# Side-chain recognition between a minibinder and a lipoprotein

The target is a lipoprotein.

Target sequence: MRKTWGAIALAAATTLALTACSSDSGTEDTETAGSTEGGVTSLTIGASPTPHAEILEFVQDNLAADAGLDLTIETYDDYVLPNTALSEGDIDANYFQHLPYYTAQVEEQGYDFDHFEGIHIEPYAVYSNTYDDIDAVPDGAKFGITNDPGNQARALDLLAKNDLITLADTGDADPTLLDIEDNPKNFEFIETAPESLVRALDDVDLAIINGNYALEAGLNPVEDSLLIESGEDNPYANFLAVRAEDKDNPALVKLDELLHSDEVKAFIEERWPDGEVLPAF

Starting binder sequence: PNPAAEKAFLEEQMQRLRALMEANEDSDDPELHEREKEQKRFISDLLRNNPGYRYFFSELHQKYGII

Predicted complex (target, then binder):
């Protein structure tokens, strides 16, 4: 008999509806970064493939679940798109850049970003397919260098520190190629995008290449370079960057805490034991 | 910002620098050398203060043999 149209079954549905309302309320109150479902916050992080994504994968595989986080890692092959994606809200954070690069990008593009403390350092290094010793490089050699202002200044400072060039006094301003005063080996500097410098080694005599691109290409900065940046007092630590409105978001703060954990430090030291990648904490 | 006007202005400054560099190849005149330094500093400051100019600088410095 179809008595009461299953009125008894409707009472059970009422109980489920109250539970759903509580869950919906908590979900709707989250910040703009991430989404929360069942007490787990999902974050999408844009990163360079190596070492950045490897460090994030370690966190996802070993630490994230116990902290209530679930990471989706999106890899980028350049230095421009991760900041565009962050600004447009396509990702919740990025992990690919150091402070000098970040500052130039924020100033140039007008991004409203913030960042956490440095996590790791990738020593900058000079490579050649032809020469094993910087002193053996001939007069007039073609030298591949990045075109971005943050890493160009870094490259020029390294060359000047090693007496390969001299630079004009720029005060607090970052040097450009126009600030070279003496170039005693007569290097012919060839500017290109940082992601293209490994390939440029086929066409130039030497190139200075960011660690993430060198490592991805199978170059070891300790074993294969002609010149390497010191890891001591190094201002080029890479960090987690976020939109300024998200700096106090609890999930992003927790992610940054995990990235500064003893477990991450030990992973970095074990994965890159010769100092190819260094903890910055 | 007007990208065509920015490129034209930077190109004019780099042409002036090229002319000073050529003049100094044949001269030890301290005033000409100082003008070259001043023009380099002006362009370098322009690039630092107007990041949009860096995009054009890569092309133009090779065209004029500045670096």
């Amino acid at each position: 008999m179809r008595k009461t149209w299953g009125a008894i079954a409707l009472a059970a549905a009422t109980t489920l509806a109250l539970t759903a309302c509580s869950s919906d309320s908590g979900t709707e109150d989250t910040e703009t970064a991430g989404s929360t479902e069942g007490g787990v916050t999902s974050l999408t992080i844009g990163a360079s493939p190596t070492p950045h994504a490897e460090i994030l994968e370690f966190v996802q595989d070993n630490l994230a679940a116990d902290a209530g986080l679930d990471l989706t890692i999106e890899t980028y092959d350049d230095y421009v798109l991760p900041n565009t994606a962050l600004s447009e809200g396509d990702i919740d954070a990025n992990y690919f850049q150091h402070l000098p690069y970040y500052t130039a990008q924020v100033e140039e593009q007008g991004y409203d970003f913030d960042h956490f403390e440095g996590i790791h350092i990738e020593p900058y290094a000079v490579y050649s397919n032809t020469y094993d010793d910087i002193d053996a490089v001939p007069d007039g050699a073609k030298f591949g260098i990045t075109n971005d202002p943050g890493n160009q200044a870094r490259a020029l400072d390294l060359l000047a520190k090693n007496d390969l060039i001299t630079l004009a006094d720029t005060g607090d301003a970052d040097p450009t190629l126009l600030d070279i005063e003496d170039n005693p080996k007569n290097f012919e500097f060839i500017e290109t995008a940082p992601e293209s410098l490994v390939r440029a080694l086929d066409d130039v005599d030497l190139a200075i290449i960011n660690g993430n691109y060198a490592l991805e290409a199978g170059l070891n900065p300790v074993e294969d370079s002609l010149l390497i940046e010191s890891g001591e007092d190094n201002p080029y630590a890479n960090f987690l960057a976020v939109r300024a409105e998200d700096k106090d978001n609890p999930a992003l703060v927790k992610l940054d805490e995990l990235l500064h954990s003893d477990e991450v430090k030990a992973f970095i030291e074990e994965r890159w034991p010769d100092g190819e990648v260094l903890p910055a904490f | 910002p007007n990208p065509a006007a920015e490129k034209a202005f930077l190109e004019e400054q780099m042409q002036r620098l090229r002319a000073l560099m050529e003049a100094n190849e044949d001269s030890d005149d301290p005033e000409l050398h100082e003008r070259e330094k001043e023009q380099k500093r002006f362009i370098s400051d322009l690039l630092r203060n107007n990041p949009g100019y860096r995009y054009f600088f890569s092309e133009l410095h090779q065209k004029y043999g500045i670096i």

All structures and effects on binding here are a model's predictions, not measurements.

## Candidate 1

For Lys40 to Tyr with Ile67 to Asp, predicted binding is lower than for the starting design, which remains the baseline. The binder's Lys40, in helix 2, only grazes target Leu178, while its terminal Ile67 rests against target Leu177 and Leu178. The candidate has no reliable pose. A carboxylate plausibly suits these leucines poorly, although the tyrosine may also contribute.

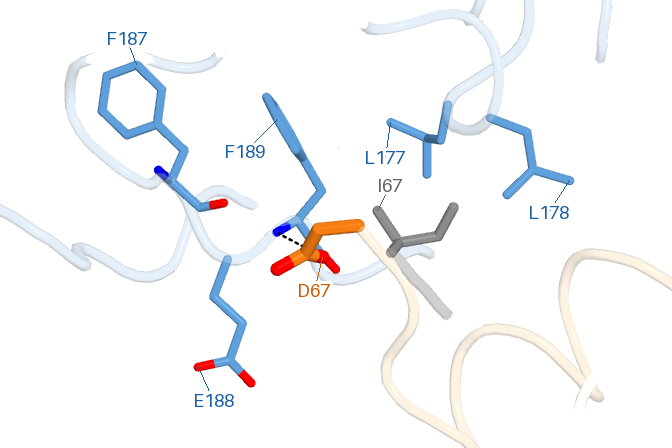
Ile67 to Asp near target Leu177, Leu178 and Phe189, with the old side chain gray, the new one orange and target residues blue. Dashes in these pictures mark polar contacts in a single prediction; a bond that most other predictions lack is treated as absent in the text.

## Candidate 2

Ser44 to Asp, Pro51 to Phe and Arg54 to Trp together are predicted to be detrimental. In the baseline, Ser44 hydrogen-bonds to target Thr176 and Asp179, while Pro51 and Arg54, in helix 3, lie against target Glu108 and Pro149 respectively. No dependable pose emerges. Asp44 might repel the target's Asp179, and either new ring might crowd its site.

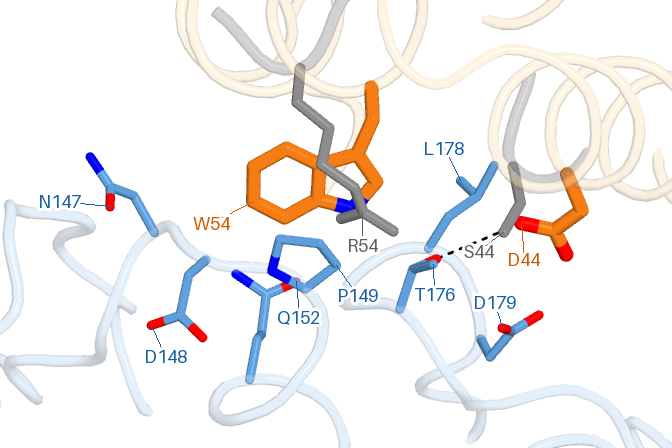
Arg54 to Trp and Ser44 to Asp, with target Pro149, Thr176 and Asp179.

## Candidate 3

Following Pro51 to Lys, Phe57 to Tyr and His61 to Lys, modelled binding is reduced. These helix 3 replacements alter the contact with target Glu108, a ring resting on target Leu178, and a faint touch on target Phe189 and Glu191. Lysines near glutamates look complementary, but the model cannot place this candidate with confidence, and the cause stays unresolved.

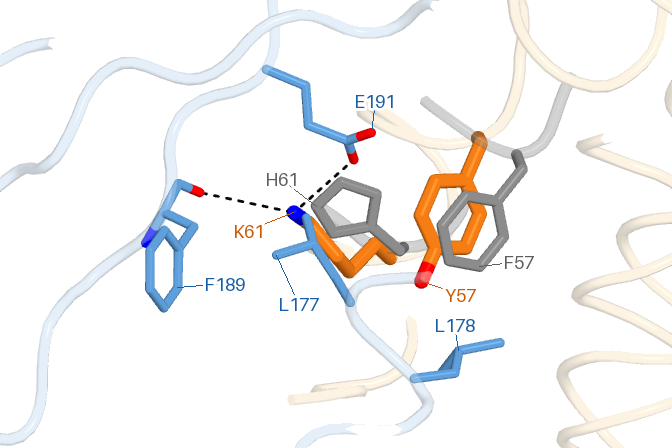
Phe57 to Tyr and His61 to Lys, with target Leu178, Phe189 and Glu191.

## Candidate 4

Computationally, the binder carrying Tyr55 to Ala and Ile67 to Val compares favorably with the baseline, and both replacements are carried forward. Position 55, in helix 3, has no lasting target contact in either form. Val67, a carbon smaller than isoleucine, keeps target Leu177 but gives up Leu178, and the binder's Arg48 gains packing against target Thr170. These small shifts do not clearly explain the gain.

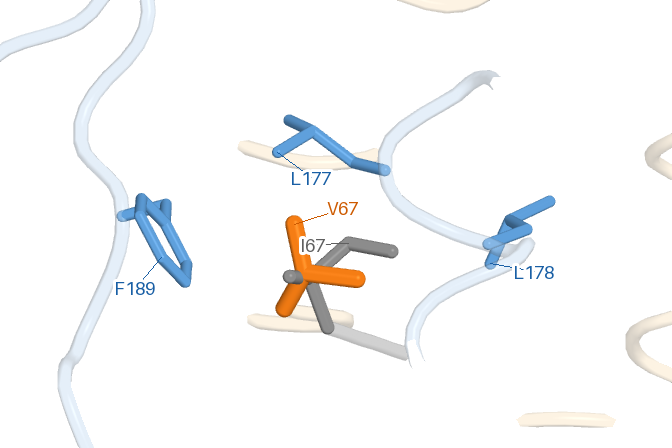
Ile67 to Val, with target Leu177, Leu178 and Phe189.

## Candidate 5

The candidate with Leu17 to Glu, Arg48 to His and Phe57 to Ile is expected to bind far less tightly than the new baseline. Leu17, in helix 1, only brushes target Leu178, on which Phe57 rests. Arg48, in helix 2, lies against target Thr170 and Ala173 and forms a salt bridge with Asp179. The new pose is uncertain, but histidine, shorter and mostly neutral, is unlikely to reproduce that bridge.

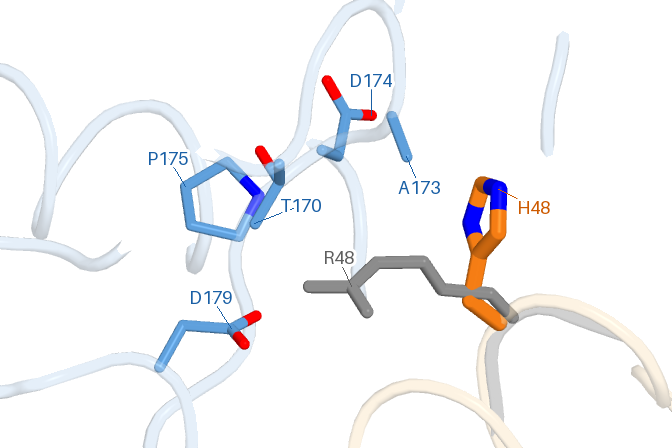
Arg48 to His, laid onto the earlier design's pose, with target Thr170, Ala173 and Asp179.

## Candidate 6

For Ile43 to Val with Val67 to His, predicted binding is much lower. In the baseline, Ile43 of helix 2 meets target Leu178 and Val67 meets target Leu177. Shortening one side chain and making the other polar could weaken both hydrophobic contacts, though there is no trustworthy pose to confirm this.

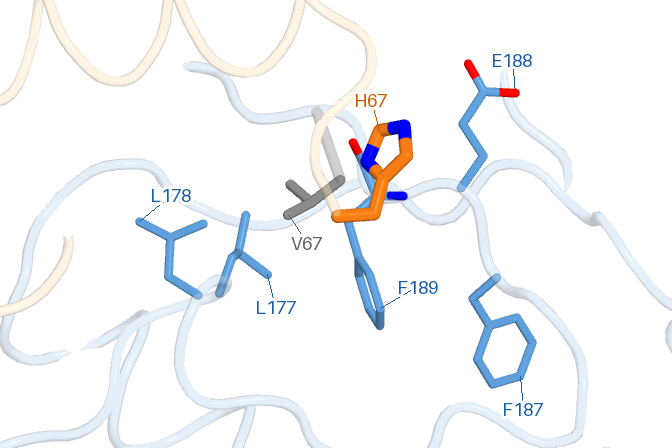
Val67 to His, with target Leu177, Leu178 and Phe189.

## Candidate 7

The computed verdict on Leu17 to Phe, Arg48 to Tyr and Gln62 to Ile is strongly detrimental. The model finds no convincing pose. Tyrosine lacks the charge that pairs Arg48 with target Asp179, and isoleucine lacks the amide with which Gln62, in helix 3, bonds to the backbone of target Glu191. Either loss could matter, as could extra bulk at binder position 17.

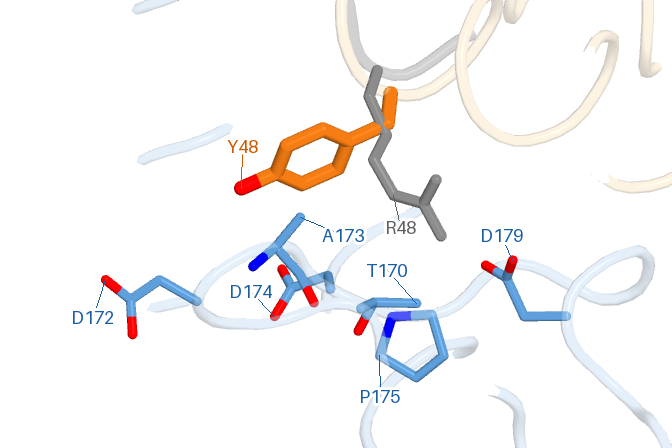
Arg48 to Tyr, laid onto the earlier design's pose, with target Thr170, Ala173 and Asp179.

## Candidate 8

Following Leu17 to Tyr and Leu47 to Ala, modelled binding is sharply reduced. Both binder leucines are peripheral in the baseline: Leu17 skims target Leu178, and Leu47, in helix 2, skims target Thr176 and Leu178. Such light contacts hardly explain a candidate left without a reliable pose. The leucines may instead support the packing of the binder's own helices.

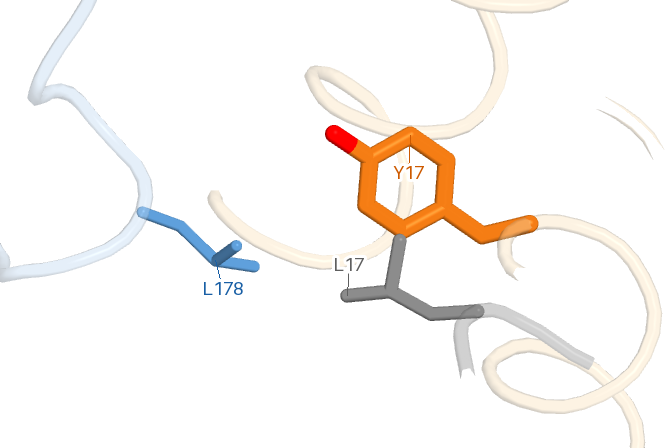
Leu17 to Tyr beside target Leu178.

## Candidate 9

Computationally, the binder carrying Ala19 to Glu, Ile43 to Leu and His61 to Tyr compares very favorably with the baseline, and all three replacements are carried forward. Position 19, in helix 1, makes no consistent target contact before or after, and Leu43 touches target Leu178 more lightly than isoleucine does. His61 both packs against and hydrogen-bonds to target Glu191; Tyr61 gives up the bond, but its larger ring spans Glu191 and Leu178.

Elsewhere in the binder, Lys40 gains a hydrogen bond to the backbone of target Ile180, Ser44 settles against target Leu178, and Arg54 trades a hydrogen bond to target Gln152 for a salt bridge with Glu108. Arg48 leaves target Thr170. The tyrosine's reach across a helix and a strand of the target is a plausible benefit, but no replacement can be credited alone.

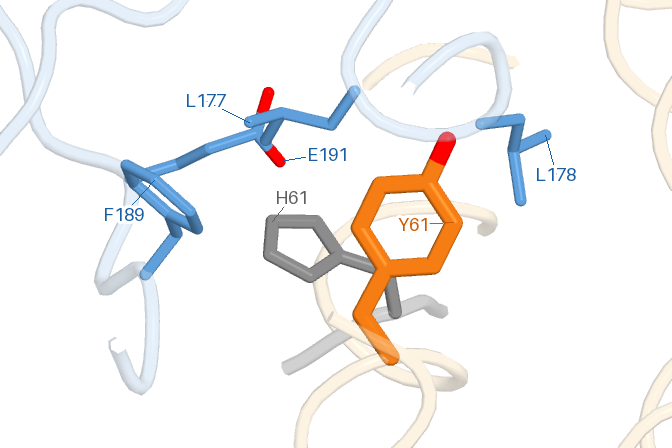
His61 to Tyr, with target Leu177, Leu178, Phe189 and Glu191.

## Candidate 10

The candidate with Arg48 to Ile and Val67 to Met is expected to bind far less tightly than the updated baseline. There, Arg48 lies along target Ala173 and Thr176, hydrogen-bonds to the Asp174 backbone and pairs with Asp179, while Val67 sits against target Leu177 and Phe189. The candidate's pose is unresolved. Isoleucine can supply neither polar interaction, and the longer methionine may fit less well.

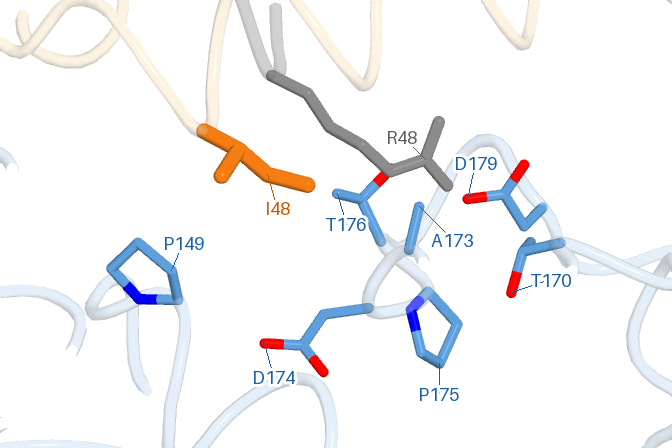
Arg48 to Ile, with target Ala173, Asp174, Thr176 and Asp179.

## Candidate 11

For Arg48 to Pro with Arg54 to Asn, predicted binding is much lower. The pose shifts, and the salt bridges from these arginines to target Asp179 and Glu108 disappear. Pro48, which may also distort helix 2, now meets target Glu108, and Asn54 meets target Asn147 instead of Pro149.

The binder's Arg41 takes over pairing with target Asp179, but Lys40 and Ser44 lose their hydrogen bonds to target Ile180 and Asp179 respectively. A substitute salt bridge apparently cannot make up for the original arrangement.

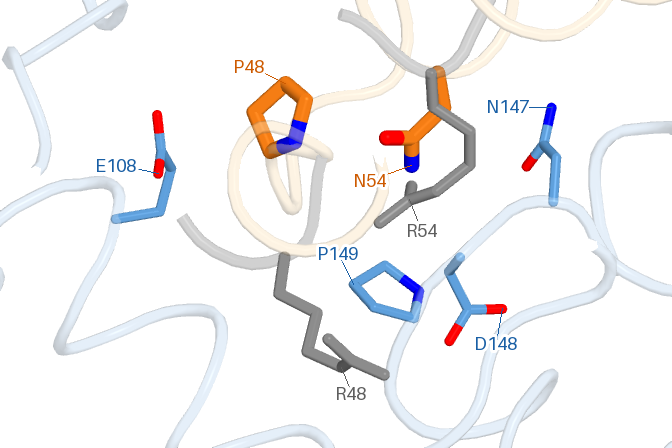
Arg48 to Pro and Arg54 to Asn, with the old binder laid onto the new pose, near target Glu108, Asn147 and Pro149.

## Candidate 12

Pro51 to Ala with Ser58 to His is predicted to be strongly detrimental. Ala51 retains little of proline's contact with target Glu108. His58, in helix 3, keeps serine's hydrogen bond to target Glu191 and adds packing there, and the binder's Phe57 and Tyr61 also gain contacts with that residue.

However, binder Ser44 and Tyr61 lose target Leu178, although Leu47 gains it, and Lys40 loses its bond to target Ile180. Extra contact at the target's Glu191 seems a poor exchange.

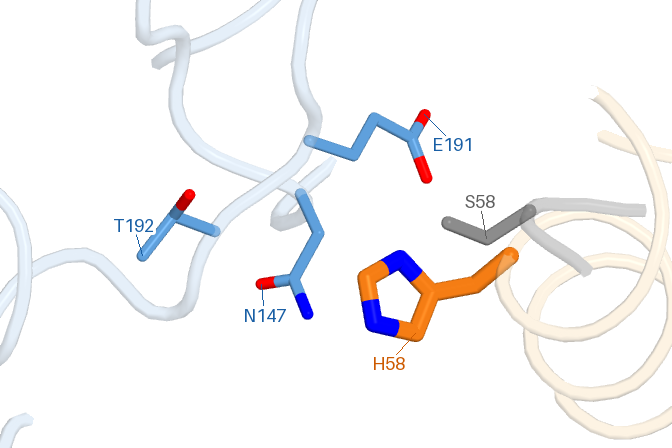
Ser58 to His, with target Asn147, Glu191 and Thr192.

## Candidate 13

Following Gln62 to Arg, Ile66 to Leu and Val67 to Ile, modelled binding is greatly reduced. In the baseline, Gln62 hydrogen-bonds to the backbone of target Phe189, and Ile66, in the terminal loop, grazes target Leu178. Neither Arg62 nor Leu66 holds a target contact. Ile67 adds target Leu178 to valine's partners, but the pose moves and Lys40 releases target Ile180. The lost backbone bonds probably outweigh the added hydrophobic contact.

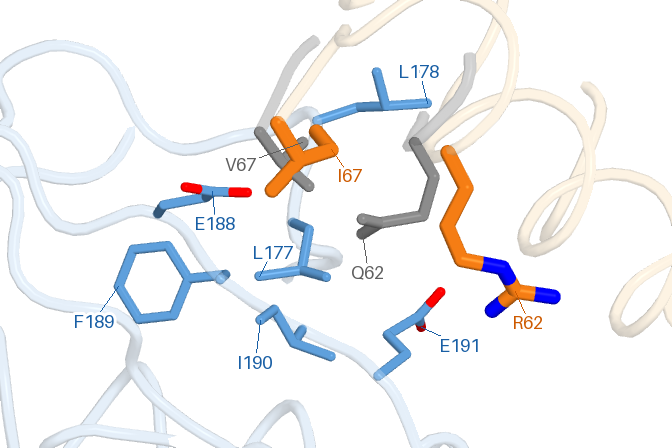
Val67 to Ile and Gln62 to Arg, with target Leu177, Leu178 and Phe189.

## Candidate 14

Computationally, the binder carrying Tyr61 to Phe and Val67 to Ile compares unfavorably with the baseline. Phe61 keeps target Leu178 but loses Glu191, and Ile67 keeps target Leu177 but loses Phe189. Binder Phe57 also leaves target Leu178, and the bonds from Lys40 and Gln62 to the target backbone vanish. The missing hydroxyl, the added carbon or both may disturb a close fit.

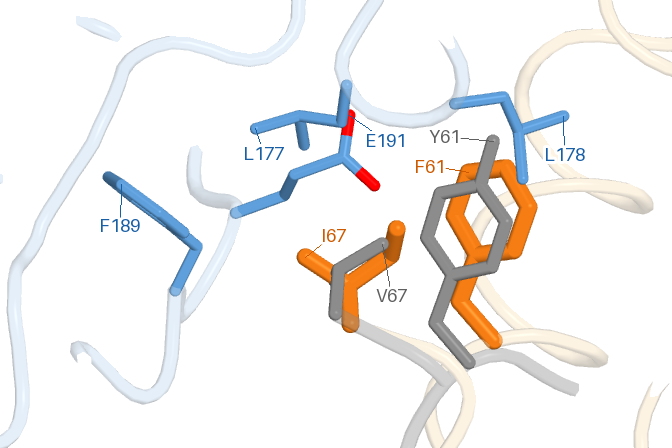
Val67 to Ile and Tyr61 to Phe, with target Leu177, Leu178, Phe189 and Glu191.

## The resulting design

Candidate 9 is the best overall, with a confidently modelled interface and predicted binding far better than at the start. It carries Ala19 to Glu, Ile43 to Leu, Tyr55 to Ala, His61 to Tyr and Ile67 to Val.

Final binder sequence: PNPAAEKAFLEEQMQRLRELMEANEDSDDPELHEREKEQKRFLSDLLRNNPGYRAFFSELYQKYGIV

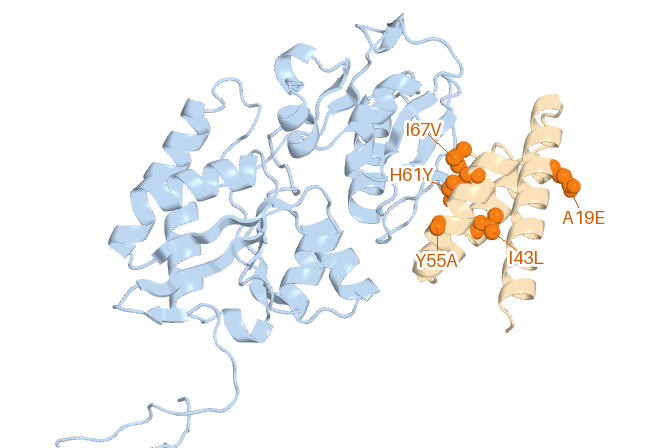
The whole final complex, with the target pale blue, the binder pale orange and side chains that differ from the start as orange spheres.

## What the predictions favor

The predictions favor hydrophobic cover for the target's Leu177, Leu178 and Phe189: aromatic rings at binder positions 57 and 61, preferably tyrosine at 61, and a compact valine at 67. Around this patch, they favor Arg48 and Arg54 paired with target Asp179 and Glu108, a small Ser44 bonding to target Thr176 and Asp179, and Ser58 bonding to target Glu191. Binder Lys40 and Gln62 supply hydrogen bonds to the target backbone, while Leu47 and Pro51 rest against target Thr176 and Glu108.

The changes to avoid appear to be removing Arg48, replacing the seemingly peripheral Leu17, and putting polar or larger side chains at binder position 67. Added contacts also look unhelpful when they displace existing backbone bonds. Because every candidate combines replacements, each of these preferences remains an inference.